# Designing a minibinder for a bacterial GIY-YIG domain protein

The target is a bacterial GIY-YIG domain-containing protein.

Target sequence: MFYEEEKNLNAQFQKVKDNFFETLKEKMPFFHKGMWYLYVLKLEYDYIYVGITSNPRKRIKNHFFGNSAKITQKFMPLEVLDIIECRPVRAEPEQIEDNVTEHLFNSYGRDNVFGGKYCNTKK

Starting binder: DEERRTPRRLFFLYWRLQNAIRRAARAVAQGDPSAAPKLEFLKSQKKYLLRMAKGGPTEEELDQISFNLAAAL

Co-folded model of the target and the binder:
């Protein structure tokens, strides 16, 4: 049992935890029921993940804690880069995700972005 | 950027290990003896992570824990 080591890390971890939830509030100051939310995560090794959801707080939290997509289990998220409110829930979210993923290819390189139809875990 | 990555990597690995340990412990308590080796393995990975955190872990050490945790999930 490493009581002293765990105790010493507790304050550090609390700061990282608080910063994570504060970032969620800053990136999404308003939540509107019935909307799609596109989110962009920075993963390990500078990979980028794009997802879309009607419940961004829950979905993003699940990605960080390993209860979501296989790609974010393999490459752990480290930062929330953006959360963008999109069309009403009835829109086709996969098309929105694909369009943004394609745009991010230009910024980060095709091999470094996962999302939509471009989600391939065999890298 | 790198100085921000290591503390975040360490924290989220630690938190994922904690959650996985809790789930395995619950399974053991509910009568699944096959969960006991998983629980002990996860506890060993947590101990290793805490020891490395004191000395400033390398990317390779963090990769090893990340790989072991993903395999155990």
């Amino acid at each position: 049992m490493f009581y002293e080591e765990e105790k010493n890390l507790n304050a550090q971890f609390q700061k990282v935890k608080d910063n994570f939830f504060e970032t969620l509030k800053e990136k999404m100051p308003f939540f509107h029921k019935g909307m799609w939310y596109l989110y962009v995560l920075k993963l390990e090794y500078d990979y980028i993940y794009v997802g879309i959801t009607s419940n961004p707080r829950k979905r993003i939290k699940n990605h960080f804690f390993g209860n979501s997509a296989k790609i974010t289990q393999k490459f752990m998220p480290l930062e929330v880069l953006d959360i963008i409110e999109c069309r009403p829930v009835r829109a086709e979210p996969e098309q929105i995700e694909d369009n943004v993923t394609e745009h991010l290819f230009n910024s980060y390189g095709r091999d470094n972005v996962f999302g939509g139809k471009y989600c391939n875990t065999k890298k | 950027d790198e100085e921000r990555r290591t503390p975040r990597r360490l924290f989220f690995l630690y938190w994922r290990l904690q959650n996985a340990i809790r789930r395995a412990a619950r399974a053991v308590a509910q009568g699944d003896p096959s969960a006991a080796p998983k629980l002990e393995f996860l506890k060993s990975q947590k101990k290793y992570l805490l020891r490395m955190a004191k000395g400033g872990p390398t990317e390779e050490e963090l990769d090893q824990i990340s790989f072991n945790l993903a395999a155990a999930l």

All structures and outcomes here are computed predictions about the interface, not measurements.

## Charged and nonpolar contacts across the helices

Binder Lys46, in helix 2, forms a salt bridge with target Glu6. Does p.Lys46Arg sacrifice predicted binding strength?

Result: Yes, strength is sacrificed, and the model cannot place the binder reliably. The charge is unchanged, so arginine's bulkier tip may be the difficulty. The starting binder remains the working design.

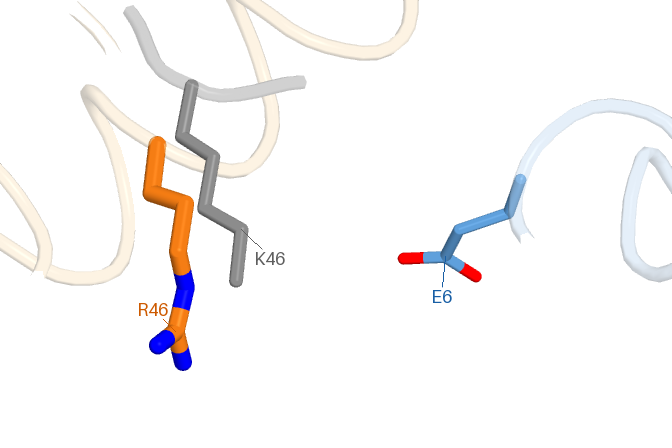
The p.Lys46Arg mutation beside target Glu6, with the old side chain gray, the new one orange and target residues blue. Here and below, any dashes link polar atoms that lie close in one sampled model; the description keeps to bonds found in a majority of the models.

Binder Leu13, in helix 1, rests against target Met76, while Ser66, in helix 3, grazes target Glu44 and Lys74. What is the predicted effect of p.Leu13Met with p.Ser66Thr?

Result: Negative. No trustworthy pose emerges to show which mutation is responsible, and neither is kept.

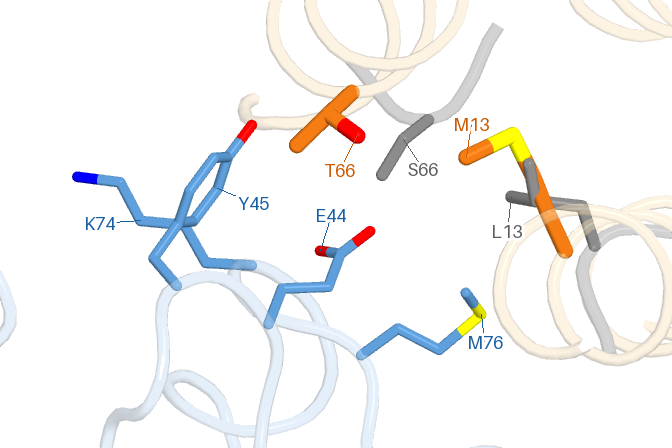
The p.Leu13Met and p.Ser66Thr mutations with target Glu44, Tyr45, Lys74 and Met76.

Binder Phe12 lies against target Phe20, Phe64, Phe65 and Met76, and binder Asp63 hydrogen-bonds to target Tyr45. Do p.Phe12Val and p.Asp63Leu strengthen binding?

Result: No, predicted binding stays about the same. Val12 meets target Phe13, Phe65 and Met76, while Leu63 touches target Tyr45 without the hydrogen bond. New nonpolar contacts may offset the losses. The working design stands.

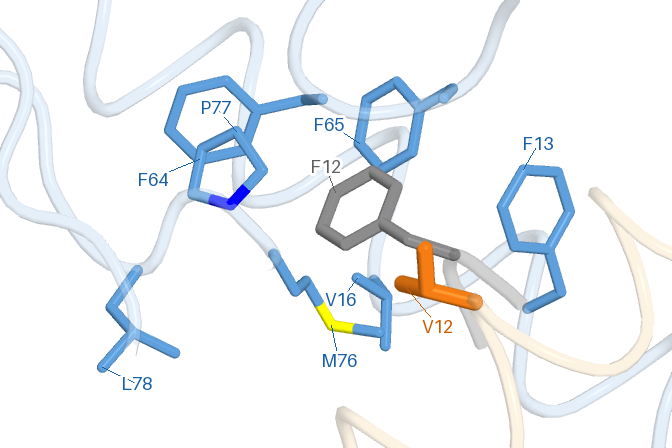
The p.Phe12Val mutation among target Phe13, Val16, Phe64, Phe65 and Met76.

## Helix 1 and the target's nonpolar surface

Binder Arg9 makes a salt bridge with target Glu44 and a hydrogen bond to target Tyr45, while binder Trp15 leans on target Phe65. What do p.Arg9Glu and p.Trp15Phe do to the strength of the complex?

Result: They weaken it greatly in the prediction, leaving no dependable pose, and are dropped. Repulsion between the new glutamate and target Glu44 is plausible, though the pairing prevents firm blame.

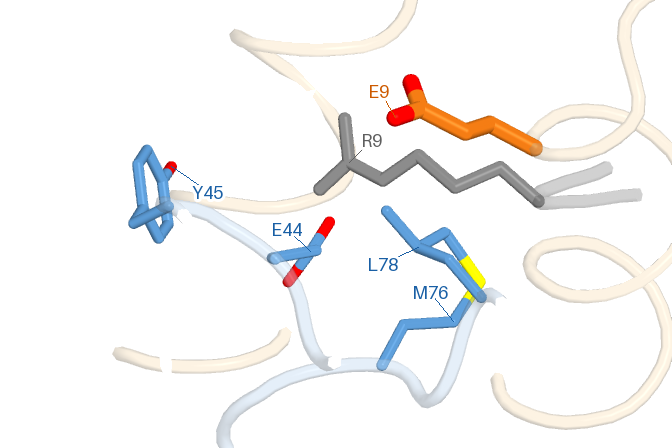
The p.Arg9Glu mutation near target Glu44, Tyr45, Met76 and Leu78.

Binder Leu10 touches target Phe13, and binder Phe12 still occupies the patch around target Phe64 and Phe65. Is p.Leu10Met with p.Phe12Met harmful or helpful?

Result: Helpful, apparently, for predicted binding. Met10 meets target Leu9, and Met12 reaches target Phe13, Val16, Phe64, Phe65 and Met76. Flexible methionine may follow this greasy surface better than a rigid ring, but the credit cannot be divided. Both enter the working design.

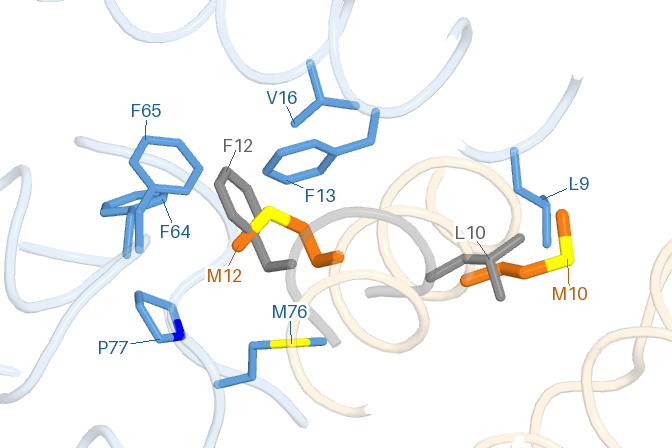
The p.Leu10Met and p.Phe12Met mutations with target Leu9, Phe13, Val16, Phe64, Phe65 and Met76.

Binder Tyr14 hydrogen-bonds to target Glu6 and contacts target Leu9, and binder Trp15 now sits against target Phe13. Tighter or looser binding after p.Tyr14Phe and p.Trp15Asn?

Result: Tighter, by prediction, and both are carried forward. Phe14 loses the hydrogen bond but keeps the packing, and Asn15 still touches target Phe13. Binder Asn19 gains a hydrogen bond to the backbone of target Phe65, and binder Arg23 to target Asn67. Perhaps shedding bulk lets the helix settle.

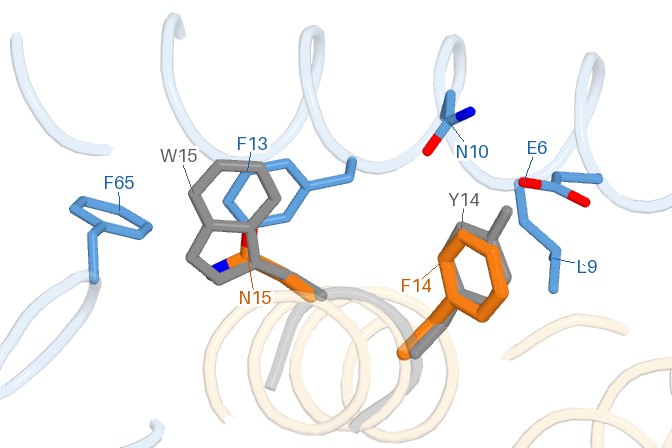
The p.Tyr14Phe and p.Trp15Asn mutations with target Glu6, Leu9, Asn10, Phe13 and Phe65.

## Around target Gln73 and Lys74

Binder Ala70, in helix 3, has no lasting contact with the target. Does p.Ala70Arg sacrifice binding strength?

Result: No, predicted strength improves, and the mutation is adopted. Arg70 lies against target Lys74 despite their like charges. Elsewhere, binder Arg5 forms a salt bridge with target Asp46, while some backbone hydrogen bonds disappear. The benefit may come from longer reach or from these wider adjustments.

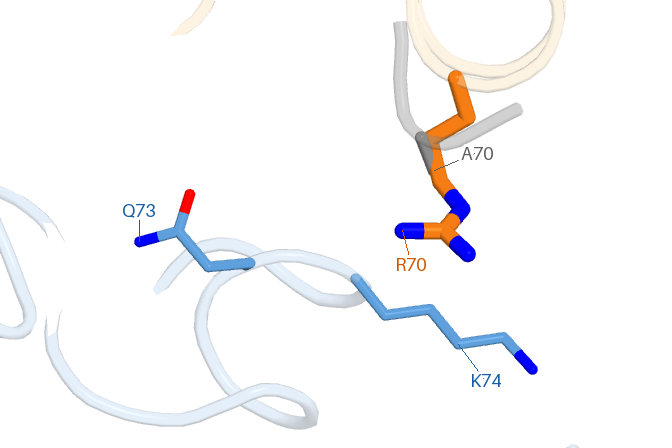
The p.Ala70Arg mutation beside target Gln73 and Lys74.

Binder Arg16, in helix 1, hydrogen-bonds to the backbone of target Thr72 and Gln73 and rests on target Met76. How does p.Arg16Lys affect predicted binding?

Result: Negatively, and by a large margin. Lys16 keeps the charge and the contact with target Met76 but loses the hydrogen bonds. Arginine's broad guanidinium group probably spans backbone oxygens in a way lysine cannot. Arg16 stays.

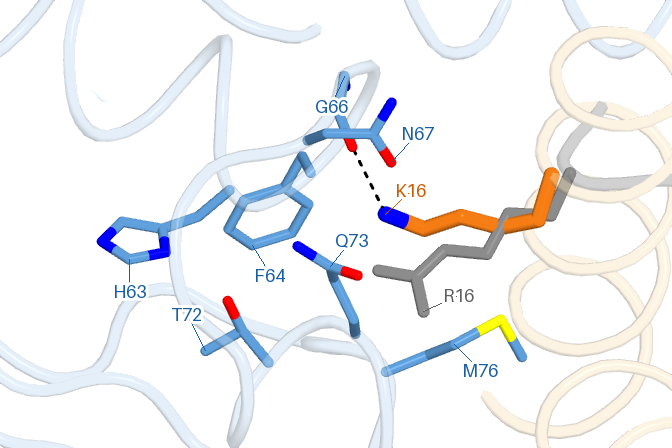
The p.Arg16Lys mutation near target His63, Phe64, Thr72, Gln73 and Met76.

## Around target Leu9

Binder Phe11 contacts target Gln12, Phe13 and Val16. Does p.Phe11Leu strengthen binding?

Result: Yes, it strengthens predicted binding and joins the working design. Leu11 trades target Phe13 for Leu9, and binder Leu50 now reaches target Leu9 too. The smaller side chain seems to fit this helical face more snugly.

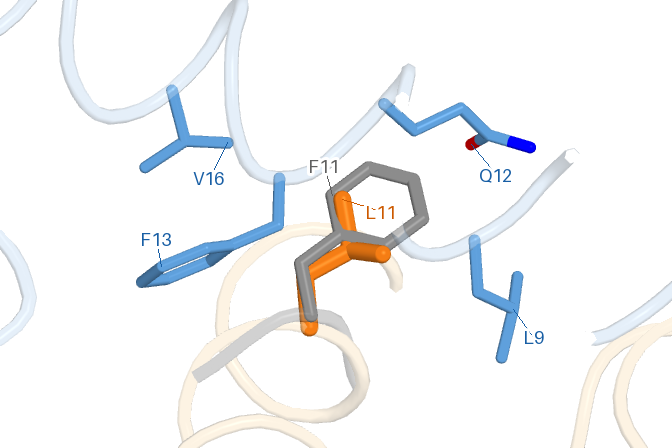
The p.Phe11Leu mutation with target Leu9, Gln12, Phe13 and Val16.

Neither binder Ile21, in helix 1, nor Leu49, in helix 2, touches the target consistently. What do p.Ile21Leu and p.Leu49Val do to the complex?

Result: They weaken it, the model predicts, and are discarded. Leu21 stays clear of the target and Val49 only brushes target Leu9. Contacts shift elsewhere, with binder Phe14 leaving target Asn10, so altered packing within the binder may be responsible.

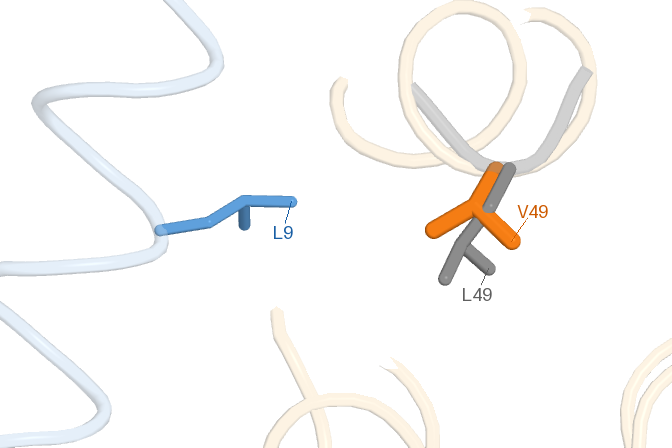
The p.Leu49Val mutation near target Leu9.

Binder Arg8 hydrogen-bonds to target Asn19 and the backbone of target Leu78, while binder Met10 skims target Leu9. Is p.Arg8Lys with p.Met10Leu harmful or helpful?

Result: Neither, apparently, in the prediction. Lys8 keeps the backbone bond but loses target Asn19, and Leu10 sits against target Leu9. Both positions seem to tolerate similar side chains, unless the effects cancel. The working design is unchanged.

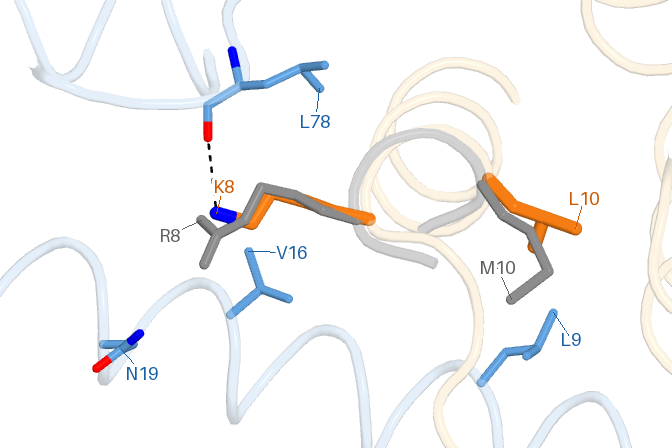
The p.Arg8Lys and p.Met10Leu mutations with target Leu9, Val16, Asn19 and Leu78.

## Target Phe2 and the opposite stretch near Met76

Binder Leu50, in helix 2, covers target Phe2, Glu5, Glu6 and Leu9. Tighter or looser after p.Leu50Val?

Result: Neither, really, as modelled. Val50 gives up target Glu6, which binder Phe14 picks up, so a shorter nonpolar residue seems adequate. Leu50 is retained.

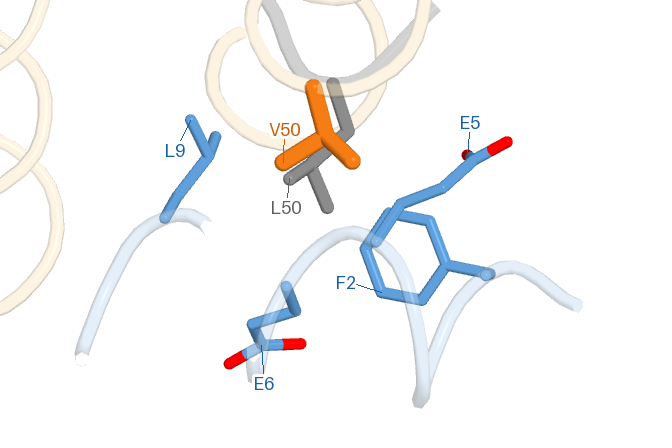
The p.Leu50Val mutation with target Phe2, Glu5, Glu6 and Leu9.

Binder Arg51 rests on target Phe2, while binder Ile21 has no regular partner on the target. Does p.Ile21Leu with p.Arg51Lys sacrifice binding strength?

Result: Yes, predicted strength falls, and the pair is set aside. Lys51 still meets target Phe2 and Leu21 remains off the interface, so the contacts offer no explanation.

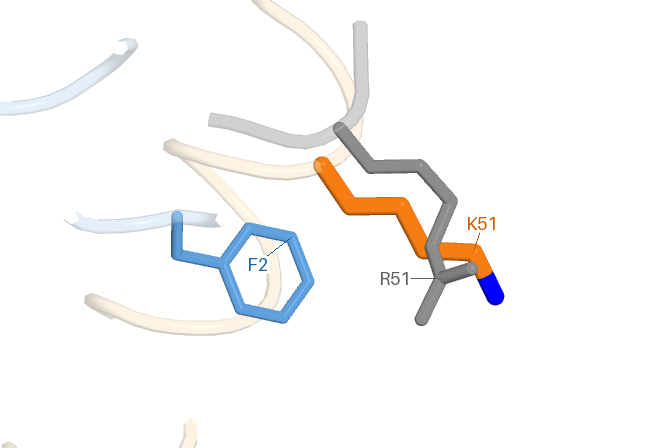
The p.Arg51Lys mutation beside target Phe2.

Binder Arg16 holds the backbone of target Thr72 and Gln73, next to target Met76. What is the predicted effect of p.Arg16Trp?

Result: Negative, and strongly so. Trp16 spreads over target Glu44 and Gln73 through Met76, and bonds to the backbone of Gln73 but not Thr72. Binder Arg8 also loses target Leu78. As with lysine, arginine's hydrogen-bonding geometry seems hard to replace, even with added surface. Arg16 remains.

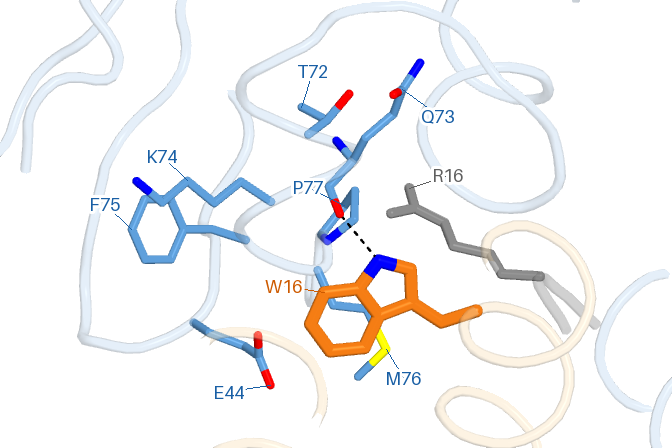
The p.Arg16Trp mutation with target Glu44, Thr72, Gln73, Lys74, Phe75 and Met76.

Binder Arg51 still lies against target Phe2. Does p.Arg51Lys alone strengthen binding?

Result: No, predicted binding stays about the same, and it is not adopted. Lys51 preserves the contact, presumably because either long side chain can lie along the ring. This points to p.Ile21Leu as the likely liability when the two are combined.

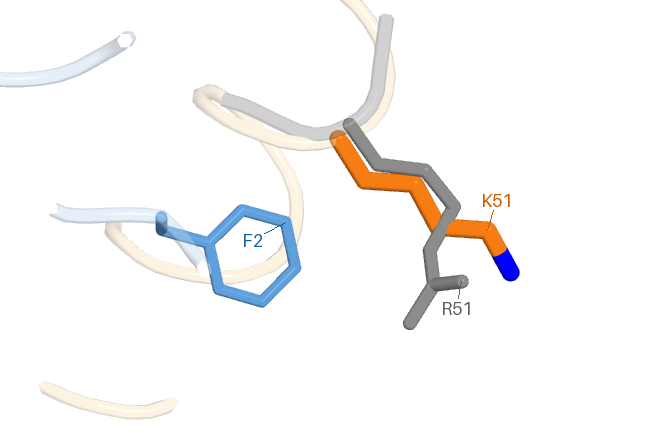
The p.Arg51Lys mutation against target Phe2.

In binder helix 2, Lys47 touches target Phe2, and Ala53 sits against target Glu5 and Leu9. What do p.Lys47Arg and p.Ala53Asp do to the strength of the complex?

Result: They weaken it sharply in the prediction, and neither is kept. Both new residues lose steady contact with the target. Aspartate would be poorly suited between an acidic and a nonpolar neighbour, although Arg47 may contribute too.

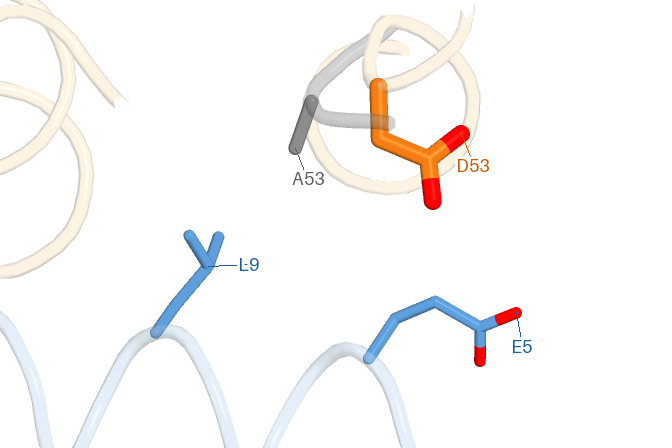
The p.Ala53Asp mutation near target Glu5 and Leu9.

## What the target wants

The best design carries p.Leu10Met, p.Phe11Leu, p.Phe12Met, p.Tyr14Phe, p.Trp15Asn and p.Ala70Arg. It is predicted to bind far better than the starting binder, with a confidently modelled interface.

Final binder: DEERRTPRRMLMLFNRLQNAIRRAARAVAQGDPSAAPKLEFLKSQKKYLLRMAKGGPTEEELDQISFNLRAAL

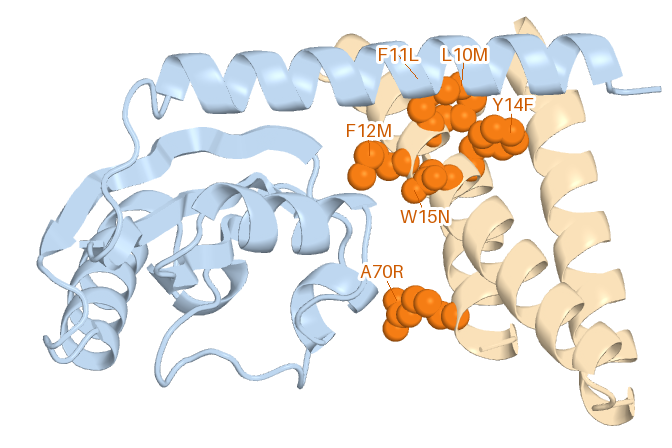
The final complex, with the target pale blue, the binder pale orange and side chains that differ from the start as orange spheres.

The predictions favor a helix 1 with moderately sized nonpolar residues: Leu11 and Phe14 by target Leu9, Met12 against target Phe64, Phe65 and Met76, and Leu13 on target Met76. Around these, they favor binder Arg16 on the backbone of target Thr72 and Gln73, Arg9 at target Glu44, Lys46 at target Glu6, and Arg70 beside target Lys74. Binder position 50 accepts leucine or valine, and position 51 arginine or lysine.

They argue against lysine or tryptophan at binder position 16 and arginine at 46. Less certainly, because these appear only in paired mutations, they discourage acidic residues at binder positions 9 and 53, which face target glutamates, and leucine at 21, even though it lies off the interface.